Edits to a minibinder against a Ralstonia DUF427 protein

The target was the DUF427 domain-containing protein from Ralstonia.

Target sequence: MPDTELASPIAVEINPRRVTVTFNGHTIADTRAARTLRERSLPPVLYIPRDDVRMNLLERTQHHTRCPYKGQASYYTIVAGDERATNAVWTYEHPIPAAEQVAGMLAFYPNIVTIAEE

Starting binder sequence: MRLFKSKKELEEFIAEELRIFLRFLDWLDANGASEAVRREAIDGWFDYEKMLREGYEAGEPVKFH

Folding the sequences together gives this model.
């Protein structure tokens, strides 16, 4: 049997479905090029290429976190109309190699935005 | 998001997460990771453990990223 100690704890798959991200009626992202990241027993996370995100609705913040498997995450606040969602979006700009496949892509907290897959 | 309802639940979760992290360090070594990358992972583990413990002490759900 393969030695499970040599397996990456992260798996990334291309997600060909249409993925849309909405915040209070504003479309933030619309893509057919998302990647699904699966990590341990955590729920899967959709990562969206920046080209398919309305970056003008995002403000980079000073907030950072560090993941043992993915590296340092940087954060954005969603600003759409008069509404804000502080640090609702994260990205790994220079991830640890296990997460290279989602480098620079954006992920959204599903309790803050609506994420739909078709 | 995860809310830990007891210190026992938190410690059991941390112990299992540490087991997985130690296997990840083996994976990094097997894949030729530099000392700098390995150090970054270890620093990330300590930040992660601190986040879990601080969230528990504050009575707040942990947000995963």
């Amino acid at each position: 049997m393969p030695d499970t100690e040599l397996a990456s704890p992260i798996a990334v798959e291309i997600n060909p479905r249409r993925v849309t991200v909405t915040f209070n009626g504003h479309t933030i992202a619309d893509t057919r090029a998302a990647r699904t990241l699966r990590e341990r027993s955590l729920p899967p996370v959709l990562y969206i290429p920046r080209d398919d995100v309305r970056m003008n609705l995002l403000e980079r913040t000073q907030h950072h976190t560090r993941c043992p498997y993915k590296g340092q995450a940087s954060y954005y606040t969603i600003v759409a109309g008069d509404e804000r969602a502080t640090n609702a979006v994260w990205t790994y700009e220079h991830p640890i190699p296990a997460a290279e496949q989602v480098a620079g892509m954006l992920a959204f907290y599903p309790n803050i935005v609506t994420i739909a897959e078709e | 998001m995860r809310l830990f309802k007891s210190k026992k639940e938190l410690e059991e979760f941390i112990a299992e997460e540490l087991r997985i992290f130690l296997r990840f360090l083996d994976w990094l070594d097997a894949n030729g990771a530099s000392e700098a990358v390995r150090r970054e992972a270890i620093d990330g583990w300590f930040d992660y453990e601190k986040m879990l413990r601080e969230g528990y002490e504050a009575g707040e759900p942990v947000k995963f990223h």

All structures were generated computationally, and effects on binding were predicted from them rather than measured.

1. Y48E replaced a tyrosine in the binder's second helix that rested against target Pro68. Relative to the starting design, predicted binding improved, and this became the running best. Glu48 kept the Pro68 contact. Binder Val37 and Asp43 gained packing against target Ile96 and Arg66, respectively, while binder Trp45 loosened from Pro68 and Trp27 lost its hydrogen bond to the target Leu6 backbone. An acid may suit this position because target Arg40 lies nearby.

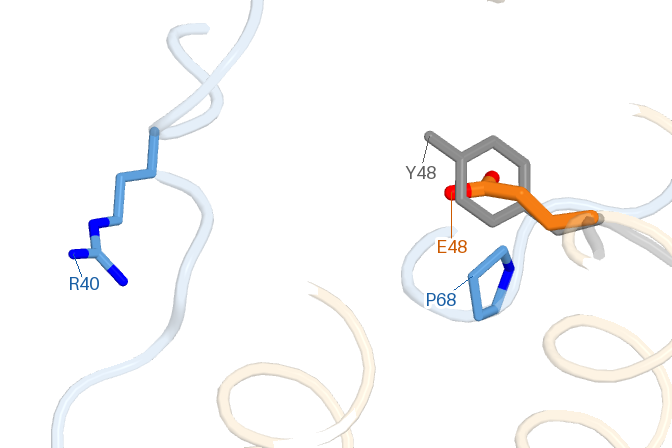
Y48E near target Arg40 and Pro68, with the old side chain gray, the new one orange and target residues blue. Only one of the repeated predictions is pictured each time, with dashes for its possible hydrogen bonds; only those that persist from model to model count as bonds in the text.

2. F21L+H65L changed two binder residues. Phe21, in the first helix, lay against target Pro68 and Tyr69, while C-terminal His65 touched target Cys67 and hydrogen-bonded with Thr65, Lys70, Trp90 and Tyr92. Applied to the running best, the pair strongly disfavored predicted binding and was dropped. No reliable placement emerged. Lost ring packing or hydrogen bonding could be responsible, but the two effects could not be separated.

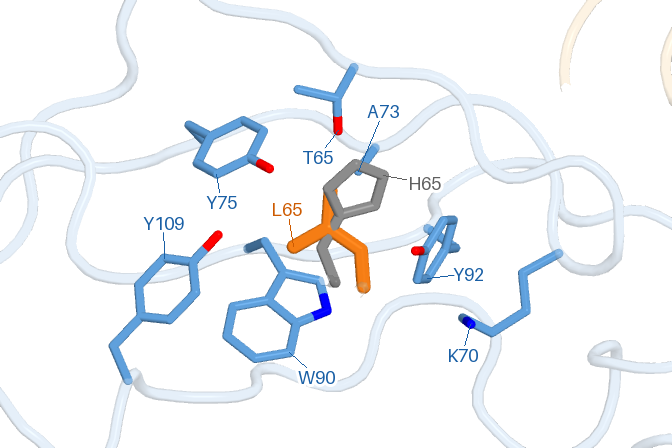
H65L among target Thr65, Lys70, Trp90 and Tyr92.

3. D43E lengthened a second-helix acid that formed a salt bridge with target Arg66. The edit had a roughly neutral influence on modelled binding and was not kept. Glu43 preserved the packing and the salt bridge, suggesting that the flexible arginine accommodates either length.

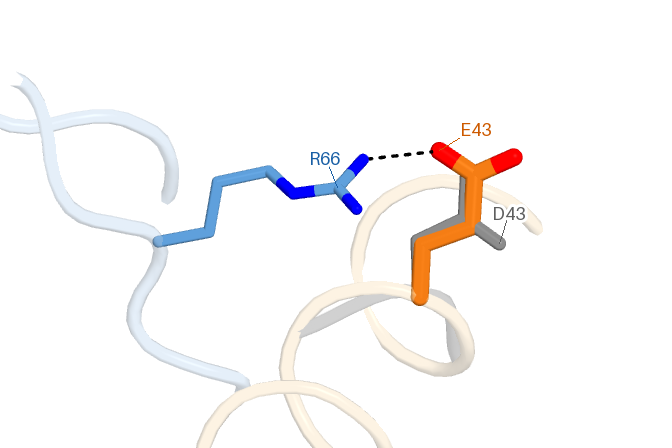
D43E beside target Arg66.

4. F24V shortened a first-helix residue that nestled against target Pro9, Tyr69 and Ala98. In the running best, it appeared highly unfavorable to predicted binding and was discarded. The binder's position became uncertain. Valine is probably too small to fill the space between these loop residues, and it also favors helices less.

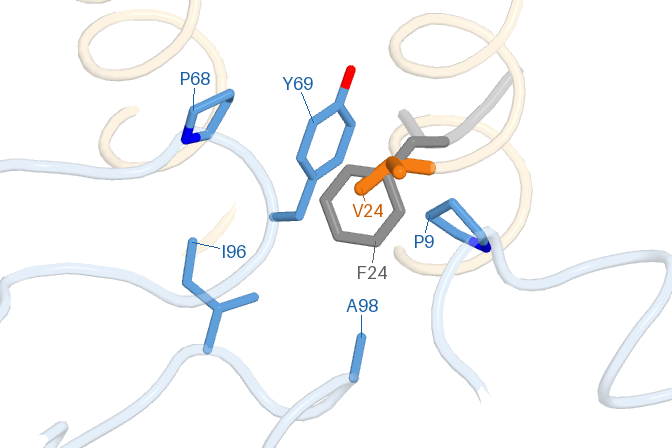
F24V among target Pro9, Tyr69 and Ala98.

5. W45E put an acid in place of a second-helix tryptophan that only grazed target Pro68. Relative to the running best, predicted binding deteriorated sharply, and the edit was dropped. The complex could not be modelled with confidence. So marginal a contact does not explain the loss; Trp45 may instead support the binder's own fold.

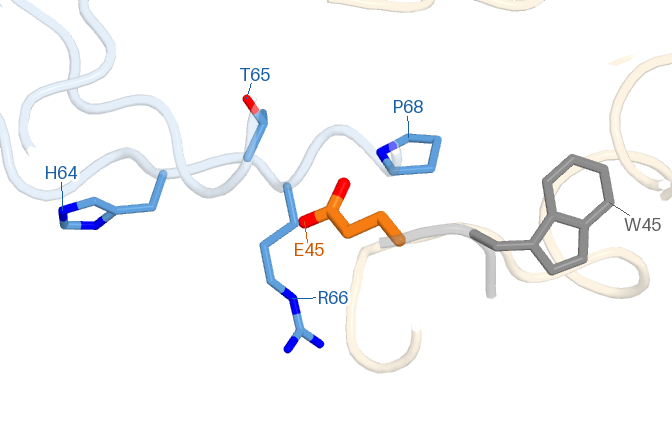
W45E, overlaid on the earlier design's pose, near target Arg66 and Pro68.

6. F24Y added a hydroxyl to the binder ring that met target Pro9, Tyr69 and Ala98. Applied to the running best, it disfavored computed binding and was not retained. Tyr24 touched the same residues. Elsewhere, the binder His65 backbone gained a hydrogen bond to target Tyr47, and binder Val37 left target Ile96. The hydroxyl found no hydrogen-bond partner on the target, a likely cost in a largely nonpolar site.

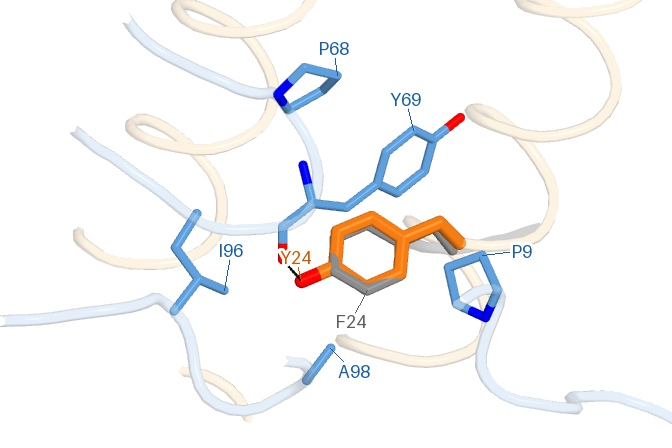
F24Y with target Pro9, Tyr69, Ile96 and Ala98.

7. A41G removed a second-helix methyl group that lay at the edge of contact with target Pro68 and Ile96. Its predicted influence on binding was about neutral, and Ala41 stayed. Glycine was similarly peripheral, suggesting that the methyl contributed little to the interface.

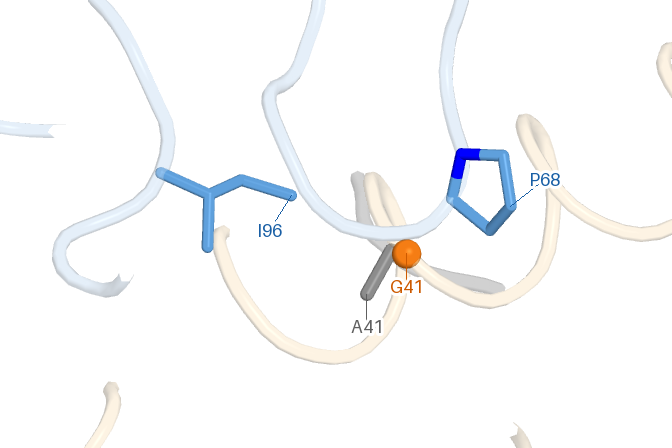
A41G near target Pro68 and Ile96.

8. I20R+F21M altered neighbors in the first helix. Ile20 touched target Arg40 and Tyr69, while Phe21 covered target Pro68 and Tyr69 and hydrogen-bonded to the latter through its backbone. The pair appeared unfavorable to predicted binding and was set aside. Arg20 touched only target Arg40, and Met21 kept the packing without the hydrogen bond. Binder Glu17 gained a hydrogen bond to Tyr69, while His65 lost one to target Tyr92. Repulsion between the arginines or loss of the flat ring could each have contributed.

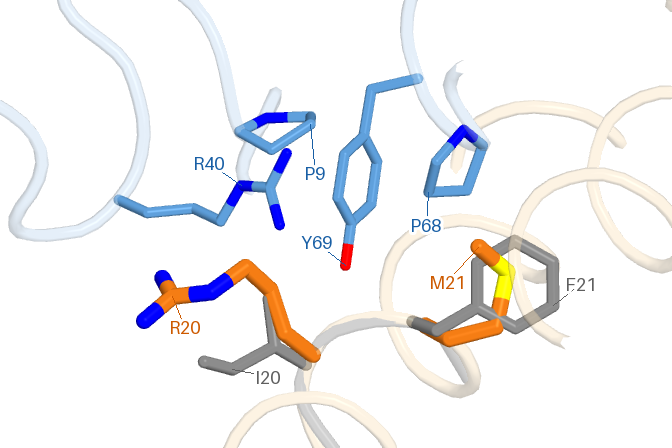
I20R+F21M beside target Arg40, Pro68 and Tyr69.

9. F24W enlarged the binder ring seated against target Pro9, Tyr69 and Ala98. Predicted binding deteriorated relative to the running best, so Phe24 remained. Trp24 kept those neighbors and added a hydrogen bond to the target Pro68 backbone, so the contacts alone do not explain the decline. Together with valine and tyrosine, it suggested a site matched to phenylalanine in size and polarity.

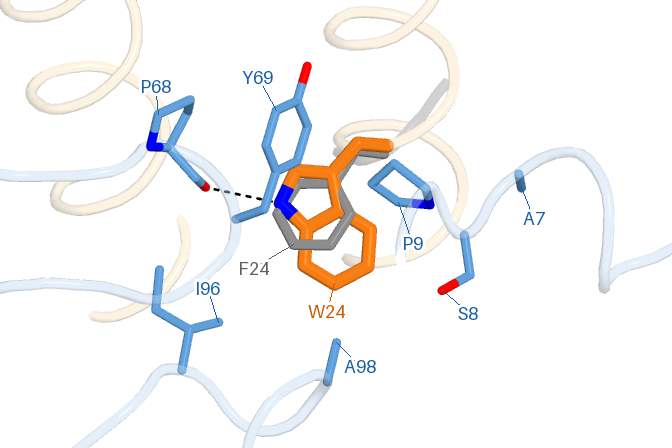
F24W among target Pro9, Pro68, Tyr69 and Ala98.

10. F21Y added a hydroxyl to the binder ring lying on target Pro68 and Tyr69. Applied to the running best, it strongly disfavored predicted binding and was rejected. No dependable binding arrangement was found. The extra polar group may be difficult to accommodate against this loop.

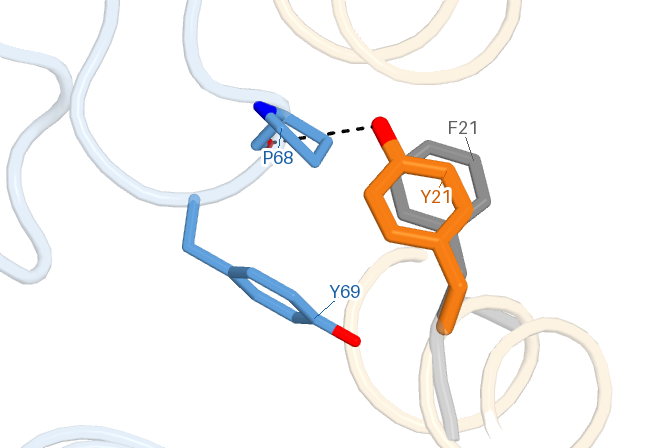
F21Y beside target Pro68 and Tyr69.

11. V37T+K63Q changed a second-helix valine touching target Ile96 and a lysine in the binder's tail touching target Tyr109. Together, the edits favored modelled binding and entered the running best. Both positions kept their packing, and Gln63 added a hydrogen bond to target Asn111, although binder His65 lost one to target Tyr92. The new amide pairing may have helped, but neither edit was tested alone.

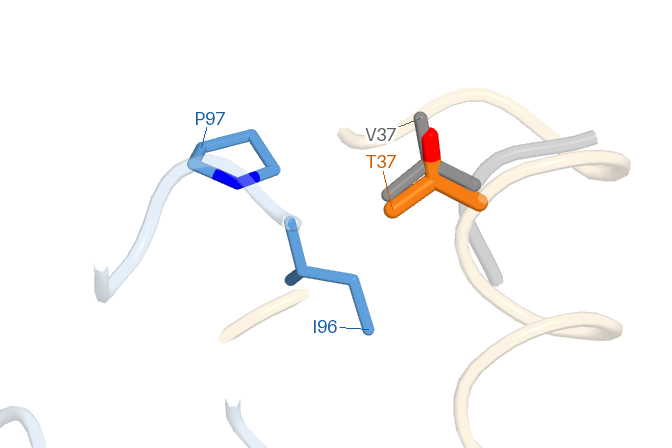
V37T near target Ile96 and Pro97.

12. E40R reversed the charge of a second-helix residue that leaned on target Ile96. Placed in the running best, it appeared favorable to predicted binding and was carried forward. Binder Arg40 still touched Ile96 and now hydrogen-bonded to the backbone of target His94. Arginine probably suits this loop because its long stem supplies packing while its tip donates to a backbone carbonyl, which glutamate cannot do.

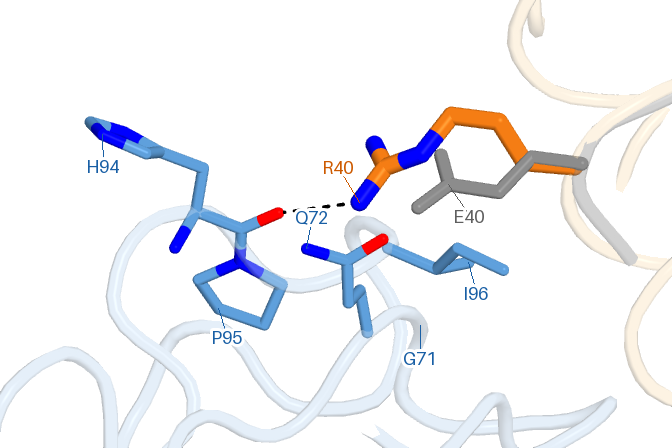
E40R near target His94, Pro95 and Ile96.

13. E17Y replaced a first-helix acid that formed a salt bridge with target Arg40. Relative to the running best, computed binding deteriorated greatly, and the edit was dropped. Tyr17 settled against target Tyr69, but the salt bridge vanished, as did one that binder Glu48 had by then formed with the same arginine. The added packing apparently could not replace charge pairing.

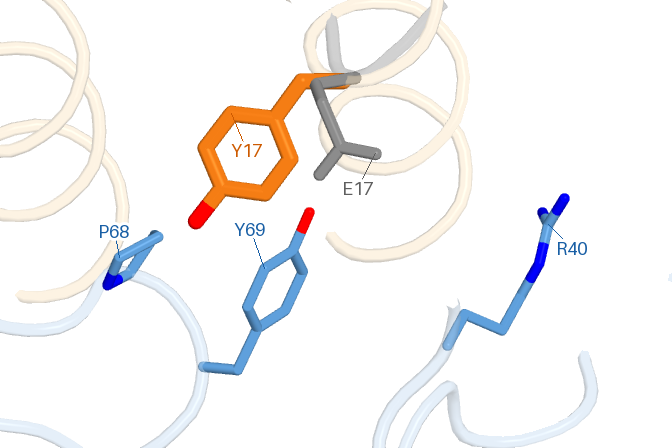
E17Y with target Arg40, Pro68 and Tyr69.

14. H65P changed the binder's terminal histidine, which at this stage touched target Thr65 and Trp90 and hydrogen-bonded to Tyr75 and Tyr109, with its backbone bonded to Lys70 and Tyr92. Applied to the running best, the edit favored predicted binding and was kept. Pro65 retained the backbone bonds and sat against target Tyr75 and Trp90. The histidine's side-chain bonds disappeared, as did the bond between binder Gln63 and target Asn111. Proline's rigid, nonpolar ring may fit the aromatic surface while holding the backbone in position.

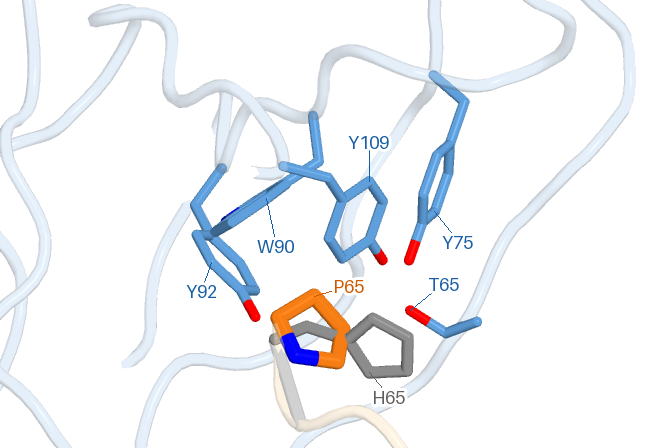
H65P among target Thr65, Tyr75, Trp90 and Tyr92.

15. R40E+E48Y restored two starting residues. Binder Arg40 had engaged target His94 and Ile96, and binder Glu48 had engaged target Arg40 and Pro68. The pair strongly disfavored modelled binding and was not adopted. Packing on Ile96 and Pro68 survived, and binder Trp45 returned to Pro68, but the His94 hydrogen bond and the Glu48 salt bridge were lost. Both losses probably mattered, consistent with the separate gains in designs 1 and 12.

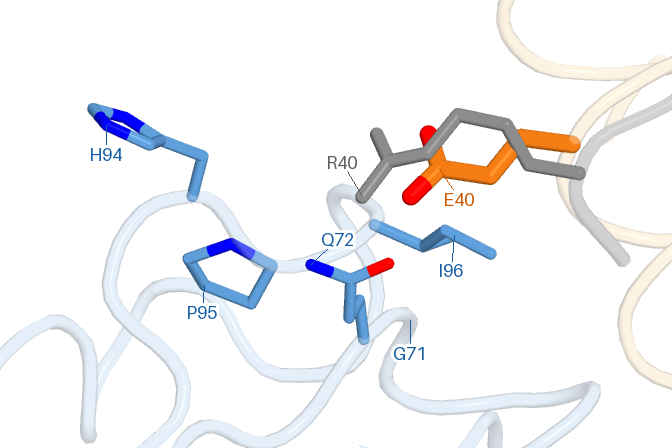
R40E near target His94, Pro95 and Ile96.

16. F21Y+P65T changed the binder phenylalanine on target Pro68 and Tyr69 and the proline on target Tyr75 and Trp90. The combination appeared highly unfavorable to predicted binding and was discarded. Tyr21 kept its packing and hydrogen-bonded to the Pro68 backbone, but lost the bond to Tyr69. Binder Thr65 bonded to target Lys70 and Tyr92 without packing against the aromatic rings. Binder Arg40 and Asp43 also lost packing, and Glu48 lost its salt bridge. F21Y alone had been very damaging in design 10, leaving the share of P65T uncertain.

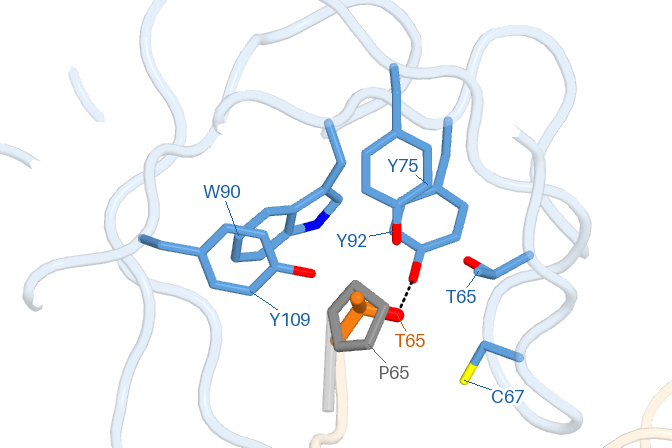
P65T among target Tyr75, Trp90 and Tyr92.

17. T37L+R40N altered the second helix, where Thr37 now touched target Pro97 and binder Arg40 engaged target His94 and Ile96. Predicted binding fell steeply relative to the running best, and neither edit was kept. Leu37 reached both Ile96 and Pro97, whereas Asn40 merely brushed target Arg66. Asparagine was probably too short to replace arginine, though a cost from leucine could not be excluded.

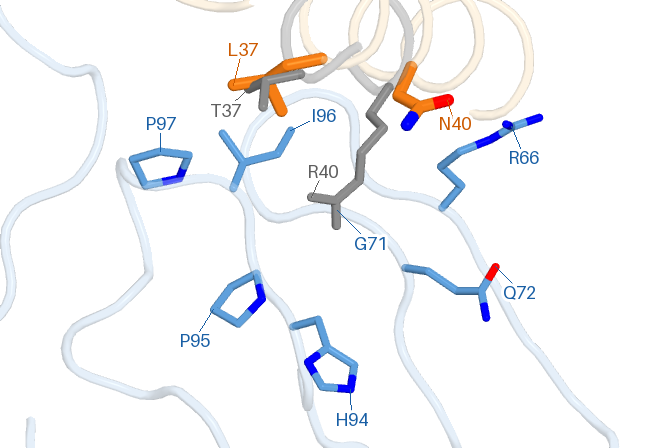
T37L+R40N near target Arg66, His94, Ile96 and Pro97.

18. Q63I replaced the tail glutamine lying against target Tyr109. Applied to the running best, it disfavored computed binding and was dropped. Ile63 touched target Tyr109 and Asn111, while binder Thr37 lost contact with target Pro97. A branched, nonpolar side chain may be a poor neighbor for the Asn111 amide.

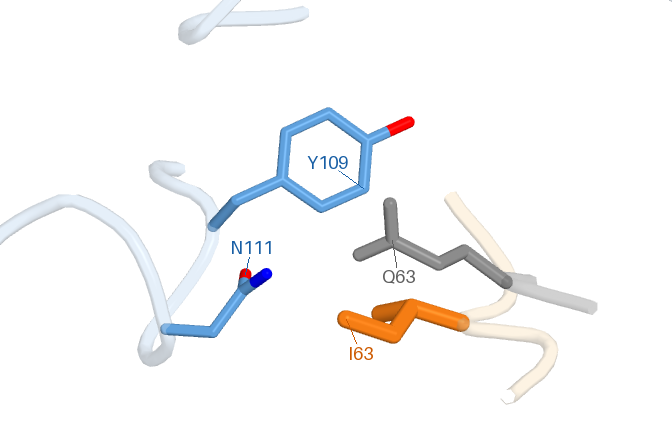
Q63I beside target Tyr109 and Asn111.

19. L28F+D43S changed a first-helix leucine that scarcely reached target Ile96 and the second-helix aspartate paired with target Arg66. The edits strongly disfavored predicted binding and were rejected. Phe28 made fuller contact with Ile96, but Ser43 lost the salt bridge and nearly all contact with Arg66. Loss of the charge is a plausible cause, since glutamate was tolerated there, although the bulkier Phe28 may also have contributed.

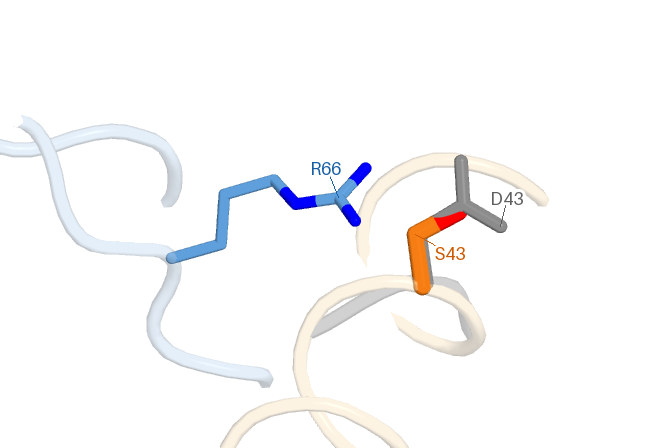
D43S beside target Arg66.

The best design overall was design 14, carrying V37T+E40R+Y48E+K63Q+H65P. Its predicted binding was far better than that of the starting design, and its interface was modelled with confidence.

Final binder sequence: MRLFKSKKELEEFIAEELRIFLRFLDWLDANGASEATRRRAIDGWFDEEKMLREGYEAGEPVQFP

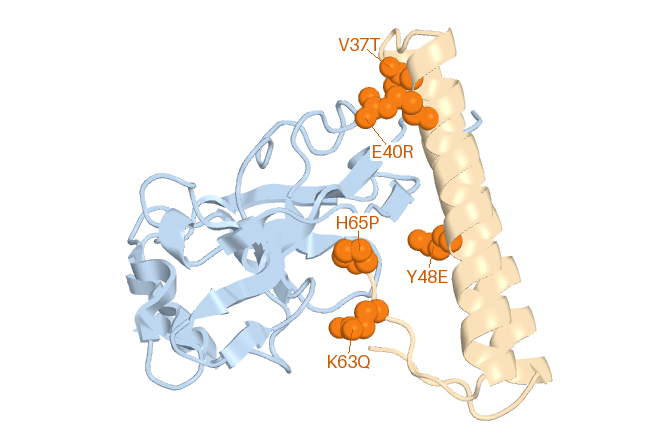
The final complex, with the target pale blue, the binder pale orange and side chains that differ from the start shown as orange spheres.

The predictions favored a nonpolar, aromatic center on the binder's first helix, with Phe21 on target Pro68 and Tyr69 and Phe24 among target Pro9, Tyr69 and Ala98. Every design that replaced either phenylalanine fared worse, even when it added only a hydroxyl. Binder Trp27 covered target Leu6 to Ser8 and Ala98, and binder Phe64 met target Leu42, but neither was varied.

Around this center, the predictions favored acids facing the target's arginines: binder Glu17 and Glu48 for target Arg40, and aspartate or glutamate at position 43, alongside the unvaried Asp47, for target Arg66. Binder position 40 did best with arginine, a donor long enough to reach the target His94 backbone. At the C-terminus, proline was preferred against target Tyr75 and Trp90, with its backbone bonded to Lys70 and Tyr92. The neutral, polar binder residues Thr37 and Gln63 were favored as a pair.

The predictions argued against resizing the central rings or making them more polar, removing the paired acids, placing isoleucine at position 63, and exchanging Trp45 for an acid despite its slight contact with the target. Extra packing generally did not rescue designs that gave up a salt bridge or the bond to target His94.